The surface that this binder covers is a mostly helical patch of the target, greasy in the middle and charged at the edges. Leucines, isoleucines and methionines supply the grease, while lysines, an arginine, a glutamate and two histidines sit among and around them. The target is the MPN domain of UPF0758 protein SP_1088 from Streptococcus pneumoniae serotype 4, and the binder is a 67-residue minibinder. All structures and binding outcomes here are computed, not measured, so whether any of these designs really binds is unknown.

Target sequence: SILSSQKLAKKMQQELGDKKQEHLVALYLNTQNQIIHQQTIFIGSVTRSIAEPREILHYAIKHMATSLILVHNHPSGAVAPSQNDDHVTKLVKEACELMGIVLLDHLIVSHSNYFSYREKTDL
Starting binder sequence: DEEYTEEELDRMFDEVMREFQPHYNAREARLASGTATEASEIEDPAFKEKMKKKLAIIQRNMAKLLQ

Here is the predicted structure of the unmutated complex.
Amino acid sequence: SILSSQKLAKKMQQELGDKKQEHLVALYLNTQNQIIHQQTIFIGSVTRSIAEPREILHYAIKHMATSLILVHNHPSGAVAPSQNDDHVTKLVKEACELMGIVLLDHLIVSHSNYFSYREKTDL
Amino acid sequence: DEEYTEEELDRMFDEVMREFQPHYNAREARLASGTATEASEIEDPAFKEKMKKKLAIIQRNMAKLLQ
């Protein structure tokens, strides 16, 4: 629900919002929208490949997830998506579609704010 | 009755993704260059169906293994 999305964003801000490096995290959910696994996928600068759809979706298979949410932080504090963020989001969405899995959202968080692809784009 | 090990399923998944990612990247490059203006102009339904079939086998068998 919308309330659950707001709680998730707040939780992830508390976990990631003060990190000095980017952390890309995947949350894997079951058919009841319960989080069954949280996995840190990548820690590091944007100039390296920061997303491996292979790794993200490998965990989805292992945990038999039916949907997933991507989360990462911007240490700068700005939450607007980068071109790399858009690329990762679209690639993972398409890979999910091939597998019958739903990418529910991609959240970008900072200490004080967040951006949701579901809220702000046609995800 | 086919039996797959987890290692075999992992390898199969890696192979599917190695095939999918270059195909996706090539499509995005064509869109960015203006060779095509819409994804529908460069979609390859046969490729997508092949990937879906391979992934379905992997997903079904991993579910059997982990249950």
């Amino acid at each position: 629900s919308i309330l659950s999305s707001q709680k998730l964003a707040k939780k992830m801000q508390q976990e990631l919002g003060d990190k000095k490096q980017e952390h890309l995290v995947a949350l894997y959910l079951n058919t009841q929208n319960q989080i069954i696994h949280q996995q840190t996928i990548f820690i590091g600068s944007v100039t390296r490949s920061i997303a491996e759809p292979r790794e993200i979706l490998h965990y989805a298979i292992k945990h038999m997830a039916t949907s997933l949410i991507l989360v990462h932080n911007h240490p700068s504090g700005a939450v607007a998506p980068s071109q790399n963020d858009d690329h990762v989001t679209k690639l993972v969405k398409e890979a999910c579609e091939l597998m019958g899995i739903v990418l529910l959202d991609h959240l970008i968080v900072s200490h004080s704010n967040y951006f949701s692809y579901r809220e702000k784009t046609d995800l | 009755d086919e039996e797959y090990t987890e290692e075999e399923l992992d390898r199969m998944f890696d192979e599917v993704m190695r095939e999918f990612q270059p195909h996706y990247n090539a499509r995005e490059a064509r869109l960015a260059s203006g060779t095509a203006t819409e994804a529908s102009e460069i979609e390859d339904p046969a490729f997508k169906e092949k990937m879906k079939k391979k992934l379905a086998i992997i997903q079904r068998n991993m579910a059997k293994l982990l249950q």

In the starting model, two binder helices lie on this patch. On the first, F13 sits among target residues R54, L57, H58, I61 and M99, and F20 sits against L91, A95 and L98. M17 covers P53 and R54, and Y24 reaches H87, L91 and E94. Acids line the same helix: E6 and D10 pair with K62, D14 with R54, and E28 with K90, while R27 pairs with E94. The second helix adds K48, K52 and L55 over L98, Q59 at M99, and M62 and L66 near K62. This starting binder is the first template, and each mutant is compared with the template of the moment.

The first mutant carries Y24S, on the first helix. Binding to the target under Y24S is predicted to be preserved, at about the template's level. Y24 lies against H87, L91 and E94; S24 gives up that packing but hydrogen-bonds to E94, while the neighboring R27 loses its salt bridge with the same glutamate. The new polar contact may offset part of what the smaller side chain gives away. The template keeps Y24.

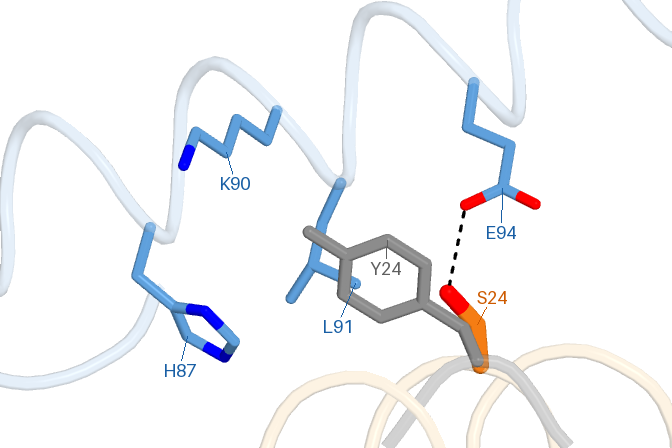
Close-up of Y24S, with the old side chain in gray, the new one in orange and target residues H87, K90, L91 and E94 in blue. Here and below, any dashes link polar atoms that lie close in one sampled model; the description keeps to bonds found in a majority of the models.

The next mutation at this position is Y24V. By the model's reckoning, the Y24V variant is a weaker binder than the template. The tyrosine's contacts with H87 and E94 disappear, and V24 touches only L91. Valine is smaller than tyrosine and, unlike serine, cannot hydrogen-bond through its side chain, so it probably recovers nothing at E94. Y24 stays.

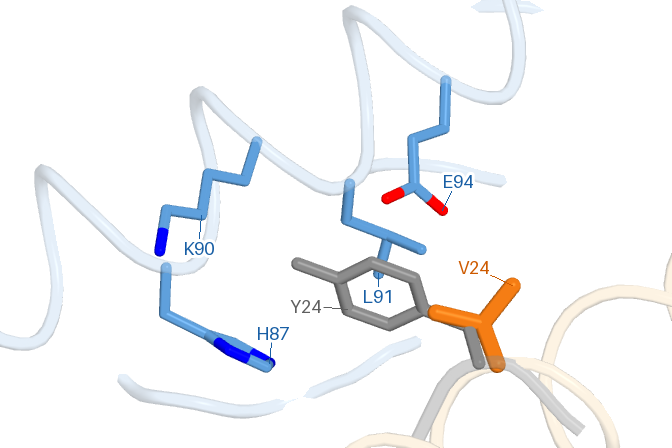
Close-up of Y24V beside target residues H87, K90, L91 and E94.

Now two mutations go in together: Y24N on the first helix and Q59F on the second. This double mutant is predicted to underperform the template by a wide margin. In the template, Y24 covers H87, L91 and E94, while Q59 packs on M99 and hydrogen-bonds to its backbone. For the mutant, the model finds no placement it trusts, so there are no new contacts to read. The pair loses an aromatic at one site and an amide at the other, but the result cannot be assigned to either. Neither mutation is kept.

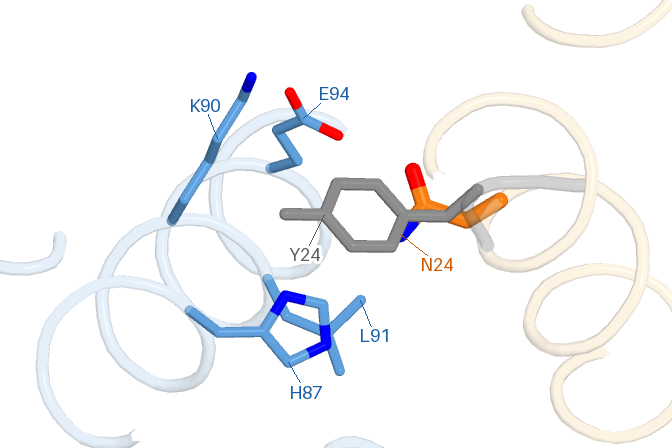
Close-up of Y24N beside target residues H87, K90, L91 and E94.

Another pair follows, E6Q and Q59A. For binding to the target, the combination is predicted to be strongly harmful. E6 forms a salt bridge with K62 at one end of the interface, and Q59 holds M99 as before. Glutamine has no charge to offer the lysine, and alanine cannot make a side-chain hydrogen bond, so either loss could contribute. Again the mutant's pose is too uncertain to interpret, and the two effects cannot be separated. The template is unchanged.

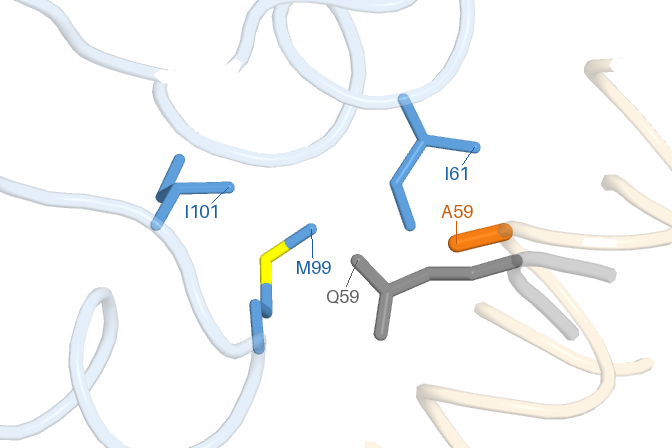
Close-up of Q59A beside target residues I61, M99 and I101.

The next mutant carries F13W, in the middle of the greasy patch. In the F13W variant, the bond with the target is predicted to be far weaker than in the template. F13 is enclosed by R54, L57, H58, I61 and M99, and with tryptophan there the model no longer commits to a binding pose. Tryptophan is just as aromatic but larger, so a likely reading is that this pocket has little spare room. F13 stays.

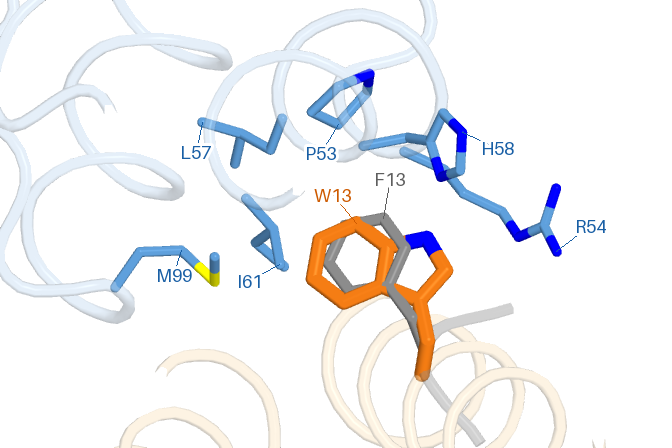
Close-up of F13W beside target residues P53, R54, L57, H58, I61 and M99.

On the second helix, the mutation is L55F. The complex formed by the target and the binder bearing L55F is likely tighter than with the template, as the model predicts. L55 and F55 both pack on L98 and M99, so the partners do not change, but the ring offers them a larger nonpolar surface. Nearby, D10 now also packs on H58, M17 on L57 and Q59 on I61. L55F is carried forward, and the template now has F55.

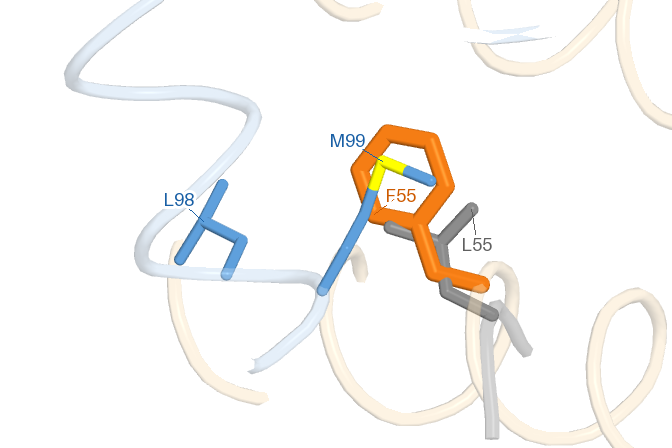
Close-up of L55F beside target residues L98 and M99.

Two mutations come next, M17Q on the first helix and Q67E at the binder's last residue. Binding to the target under this pair is predicted to be severely impaired. M17 lies over P53, R54 and L57, whereas Q67 only grazes M64. The model offers no reliable pose for the double mutant. Putting a polar amide where methionine meets proline and leucine is the likelier problem, though Q67E is not tested alone. Both positions revert.

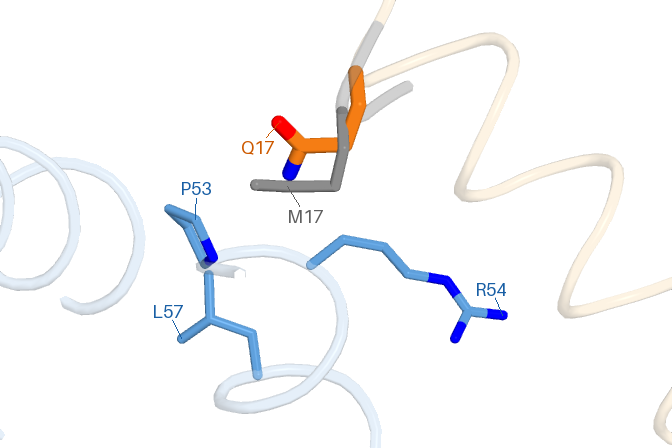
Close-up of M17Q, with the variant laid onto the earlier design's pose, beside target residues P53, R54 and L57.

The mutation K48D reverses a charge near the start of the second helix. By the model's reckoning, the K48D variant is a stronger binder than the template. The contacts give little help here: K48 packs on L98, D48 packs on L98 too, and no new partner appears. The gain is therefore left unexplained. K48D is carried forward, so the template now has D48 and F55.

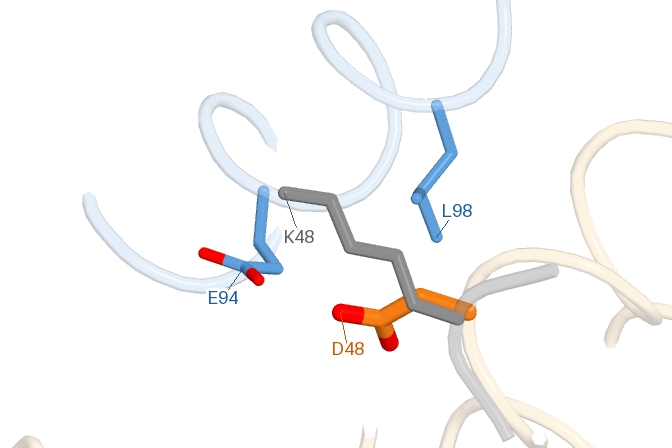
Close-up of K48D beside target residues E94 and L98.

Next is E38P, at a second-helix position facing away from the target. This mutant is predicted to match the template in binding the target. Neither E38 nor P38 holds any steady contact with it, and the one recorded change is that M51 no longer packs on L98. With nothing at stake at position 38 itself, a near-tie is unsurprising. E38 stays.

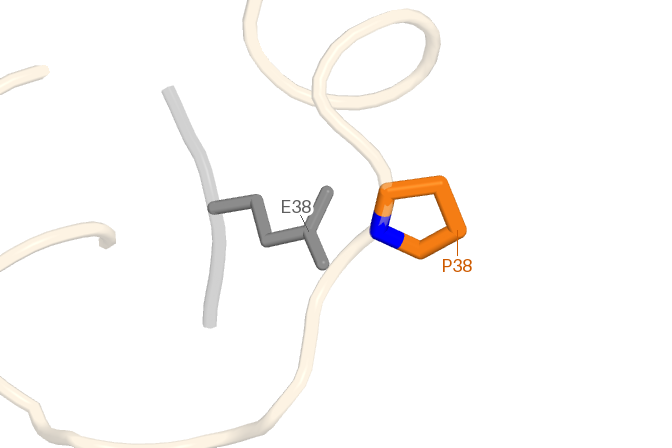
Close-up of E38P, with the old binder laid onto the new pose; no target residue is close enough to be drawn.

Back in the middle of the first helix, the mutation is F13Y. For binding to the target, F13Y is predicted to be harmful. Y13 still packs on R54, L57, H58 and I61, and its side chain even gains hydrogen bonds to the backbone of R54 and H58. Yet M17 lets go of L57, and Y24 lets go of H87. The added hydroxyl is perhaps poorly suited to so greasy a site, and the new bonds do not make up for it. F13 stays.

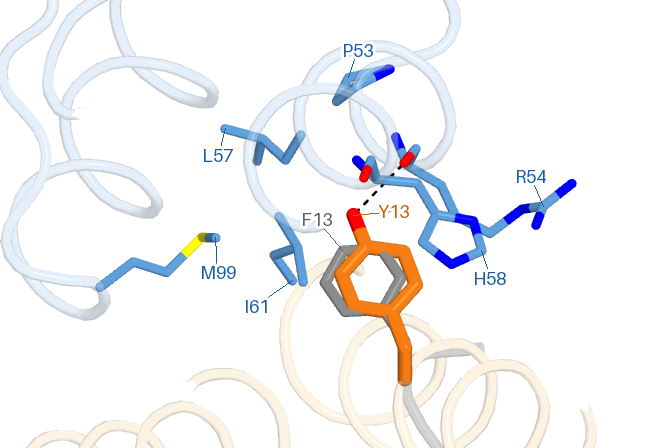
Close-up of F13Y beside target residues P53, R54, L57, H58, I61 and M99.

One residue along, the mutation is D14G. In the D14G variant, the bond with the target is predicted to be about as strong as in the template. D14 pairs with R54 through a salt bridge, and G14, having no side chain, hardly reaches that arginine. D10 also stops packing on H58, and M51 on L98. The D14 salt bridge seems to contribute little overall. D14 remains in the template.

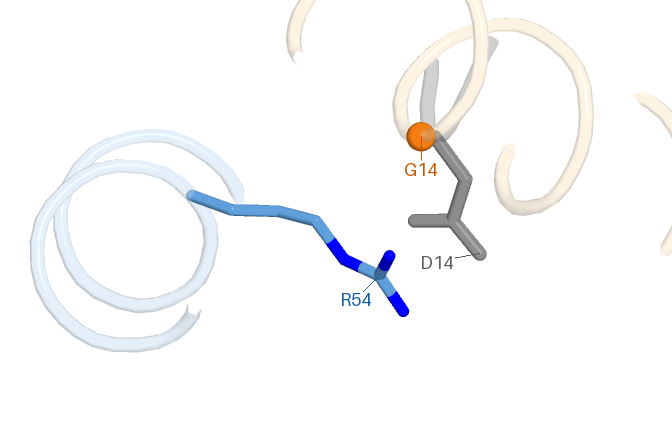
Close-up of D14G beside target residue R54.

Position 24 returns with Y24H. The complex formed by the target and the binder bearing Y24H is likely no different from the template's, according to the prediction. In the current template Y24 touches H87, K90, L91 and E94; H24 keeps all but H87 and adds a hydrogen bond to E94. Histidine is also aromatic and can bond to the glutamate, which may balance the lost contact. Y24 stays.

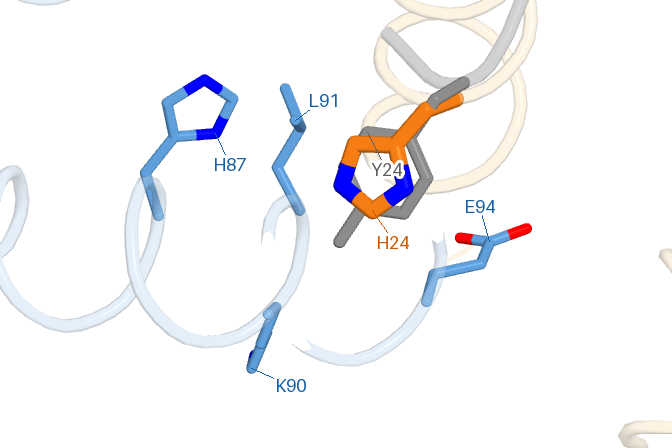
Close-up of Y24H beside target residues H87, K90, L91 and E94.

Another small side chain is tried at position 14, with D14S. Binding to the target under D14S is predicted to be preserved, again at roughly the template's level. The salt bridge with R54 goes, S14 makes only marginal contact with the arginine, and D10 loses its hydrogen bond to H58. As with glycine, removing the charge here costs little in the model. D14 stays.

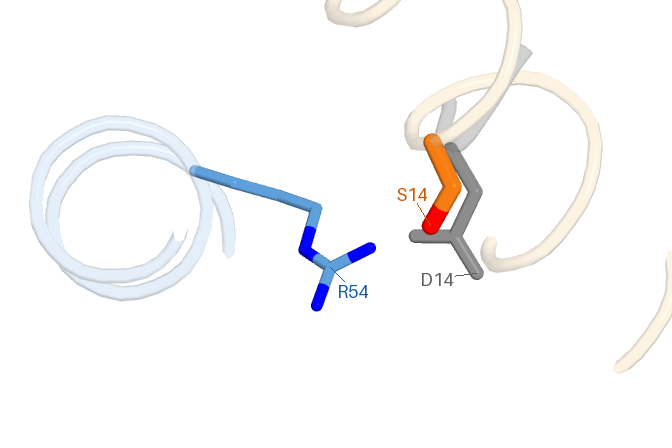
Close-up of D14S beside target residue R54.

At position 55, the mutation is F55Y. By the model's reckoning, the F55Y variant is a much weaker binder than the template. F55 packs on L98 and M99; Y55 keeps M99, picks up I61 and loses L98. Around it, F13 and M17 gain M99, but D10 loses its hydrogen bond to H58 and N25 its own to H87. The hydroxyl probably sits badly against this nonpolar part of the target. F55 stays.

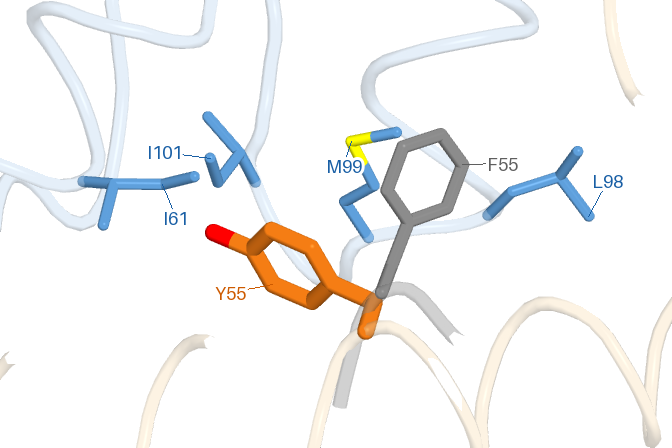
Close-up of F55Y beside target residues I61, L98, M99 and I101.

The next mutant combines Y24F on the first helix with P45A on the second. It is predicted to outperform the template in binding the target. F24 packs on the same four residues as Y24, namely H87, K90, L91 and E94, and E28 now forms a salt bridge with K90. Position 45 has no steady target contact before or after. A purely nonpolar ring may suit L91 better, but P45A could help indirectly, and the two are not separated. Both are carried forward, so the template now has F24, A45, D48 and F55.

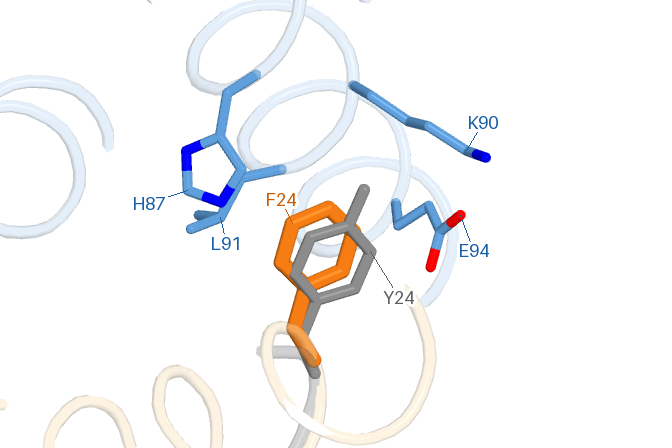
Close-up of Y24F beside target residues H87, K90, L91 and E94.

On the second helix, the mutation is I58V. For binding to the target, I58V is predicted to be inconsequential. I58 only brushes I61, and V58 does the same. A63 loses its packing on M64, and R18 comes close to the like-charged R54. Valine is only slightly smaller than isoleucine, and there is little contact here to lose. I58 stays.

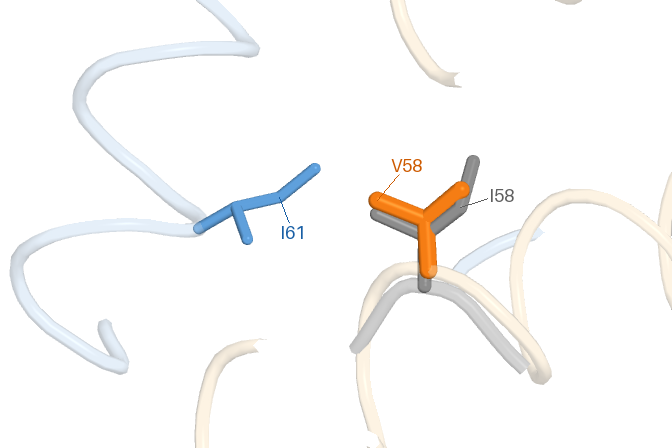
Close-up of I58V beside target residue I61.

Near the end of the first helix, the mutation is L31E. In the L31E variant, the bond with the target is predicted to be about as strong as in the template. L31 has no steady contact, whereas E31 forms a salt bridge with K90; A63, however, no longer packs on M64. K90 already has an acidic partner in E28, so a second may add little. L31 stays.

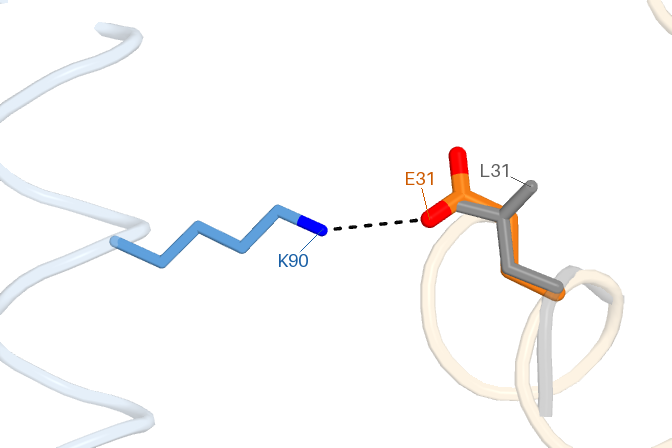
Close-up of L31E beside target residue K90.

Close to the binder's end, the mutation is L66P. The complex formed by the target and the binder bearing L66P is likely little different from the template's, the model predicts. L66 packs on K62, and P66 loses that contact. Elsewhere F13 gains M99, and R18 moves near R54. The contact at K62 is apparently dispensable, perhaps because the acids E6 and D10 still engage that lysine. L66 stays.

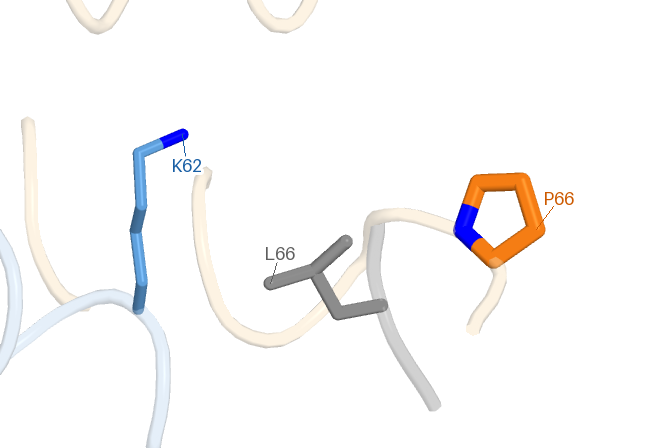
Close-up of L66P beside target residue K62.

The mutation N25R brings a positive charge to the first helix. Binding to the target under N25R is predicted to be preserved, close to the template's level. N25 hydrogen-bonds to H87, while R25 scarcely meets it. That single polar bond seems to carry little weight. N25 stays.

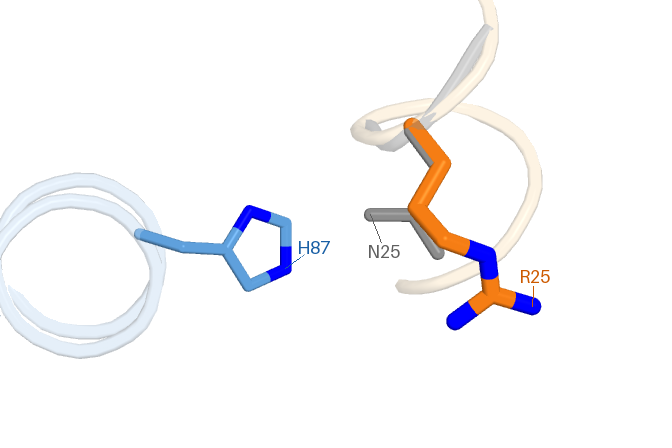
Close-up of N25R beside target residue H87.

The overall best is the template carrying Y24F, P45A, K48D and L55F, which is predicted to bind far better than the starting binder, with a confidently modelled interface.

Final binder sequence: DEEYTEEELDRMFDEVMREFQPHFNAREARLASGTATEASEIEDAAFDEKMKKKFAIIQRNMAKLLQ

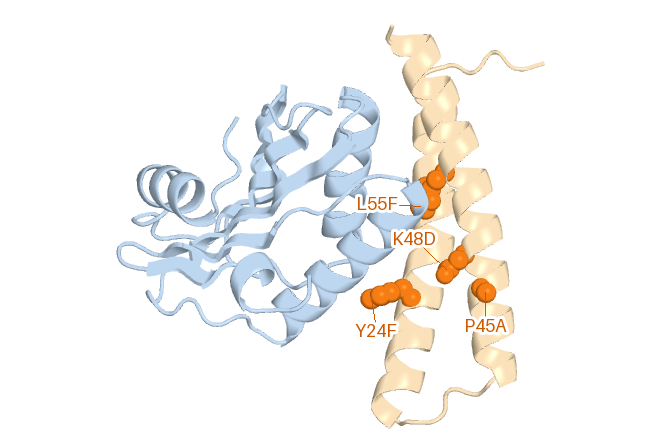
The whole final complex, with the target in pale blue, the binder in pale orange and the side chains that differ from the start as orange spheres.

What this target wants, as far as the predictions go, is a binder with nonpolar side chains over its greasy center. Position 13 favors phenylalanine among R54, L57, H58 and I61: both the larger tryptophan and the hydroxylated tyrosine are predicted to weaken binding. Position 55 also favors phenylalanine, against L98 and M99; leucine is predicted to be weaker, and tyrosine much weaker.

Position 24, facing H87, K90, L91 and E94, is more forgiving. Tyrosine, histidine and serine come out about level, valine falls behind, and phenylalanine appears in the best design, though P45A arrives with it. Methionine at 17, over P53, R54 and L57, and glutamine at 59, bonded to the backbone of M99, both look worth keeping, but the evidence comes only from double mutants. F20, against L91, A95 and L98, is never varied, so its importance is inferred from its contacts alone.

For charge, acids suit the target's lysines: E6 and D10 face K62, and E28 faces K90, although none of the three is tested alone. Aspartate is favored over lysine at 48, for reasons the contacts do not show. Individual polar bonds count for less than they seem to: the D14 salt bridge with R54 and the N25 bond to H87 can each go at little predicted cost, and an extra acid at 31 brings no clear gain. Positions 38, 58 and 66 also tolerate the changes tried. The predictions advise against adding a hydroxyl to the phenylalanines at 13 and 55, enlarging the one at 13, or counting on a new hydrogen bond or salt bridge to repay a poor fit in the greasy center.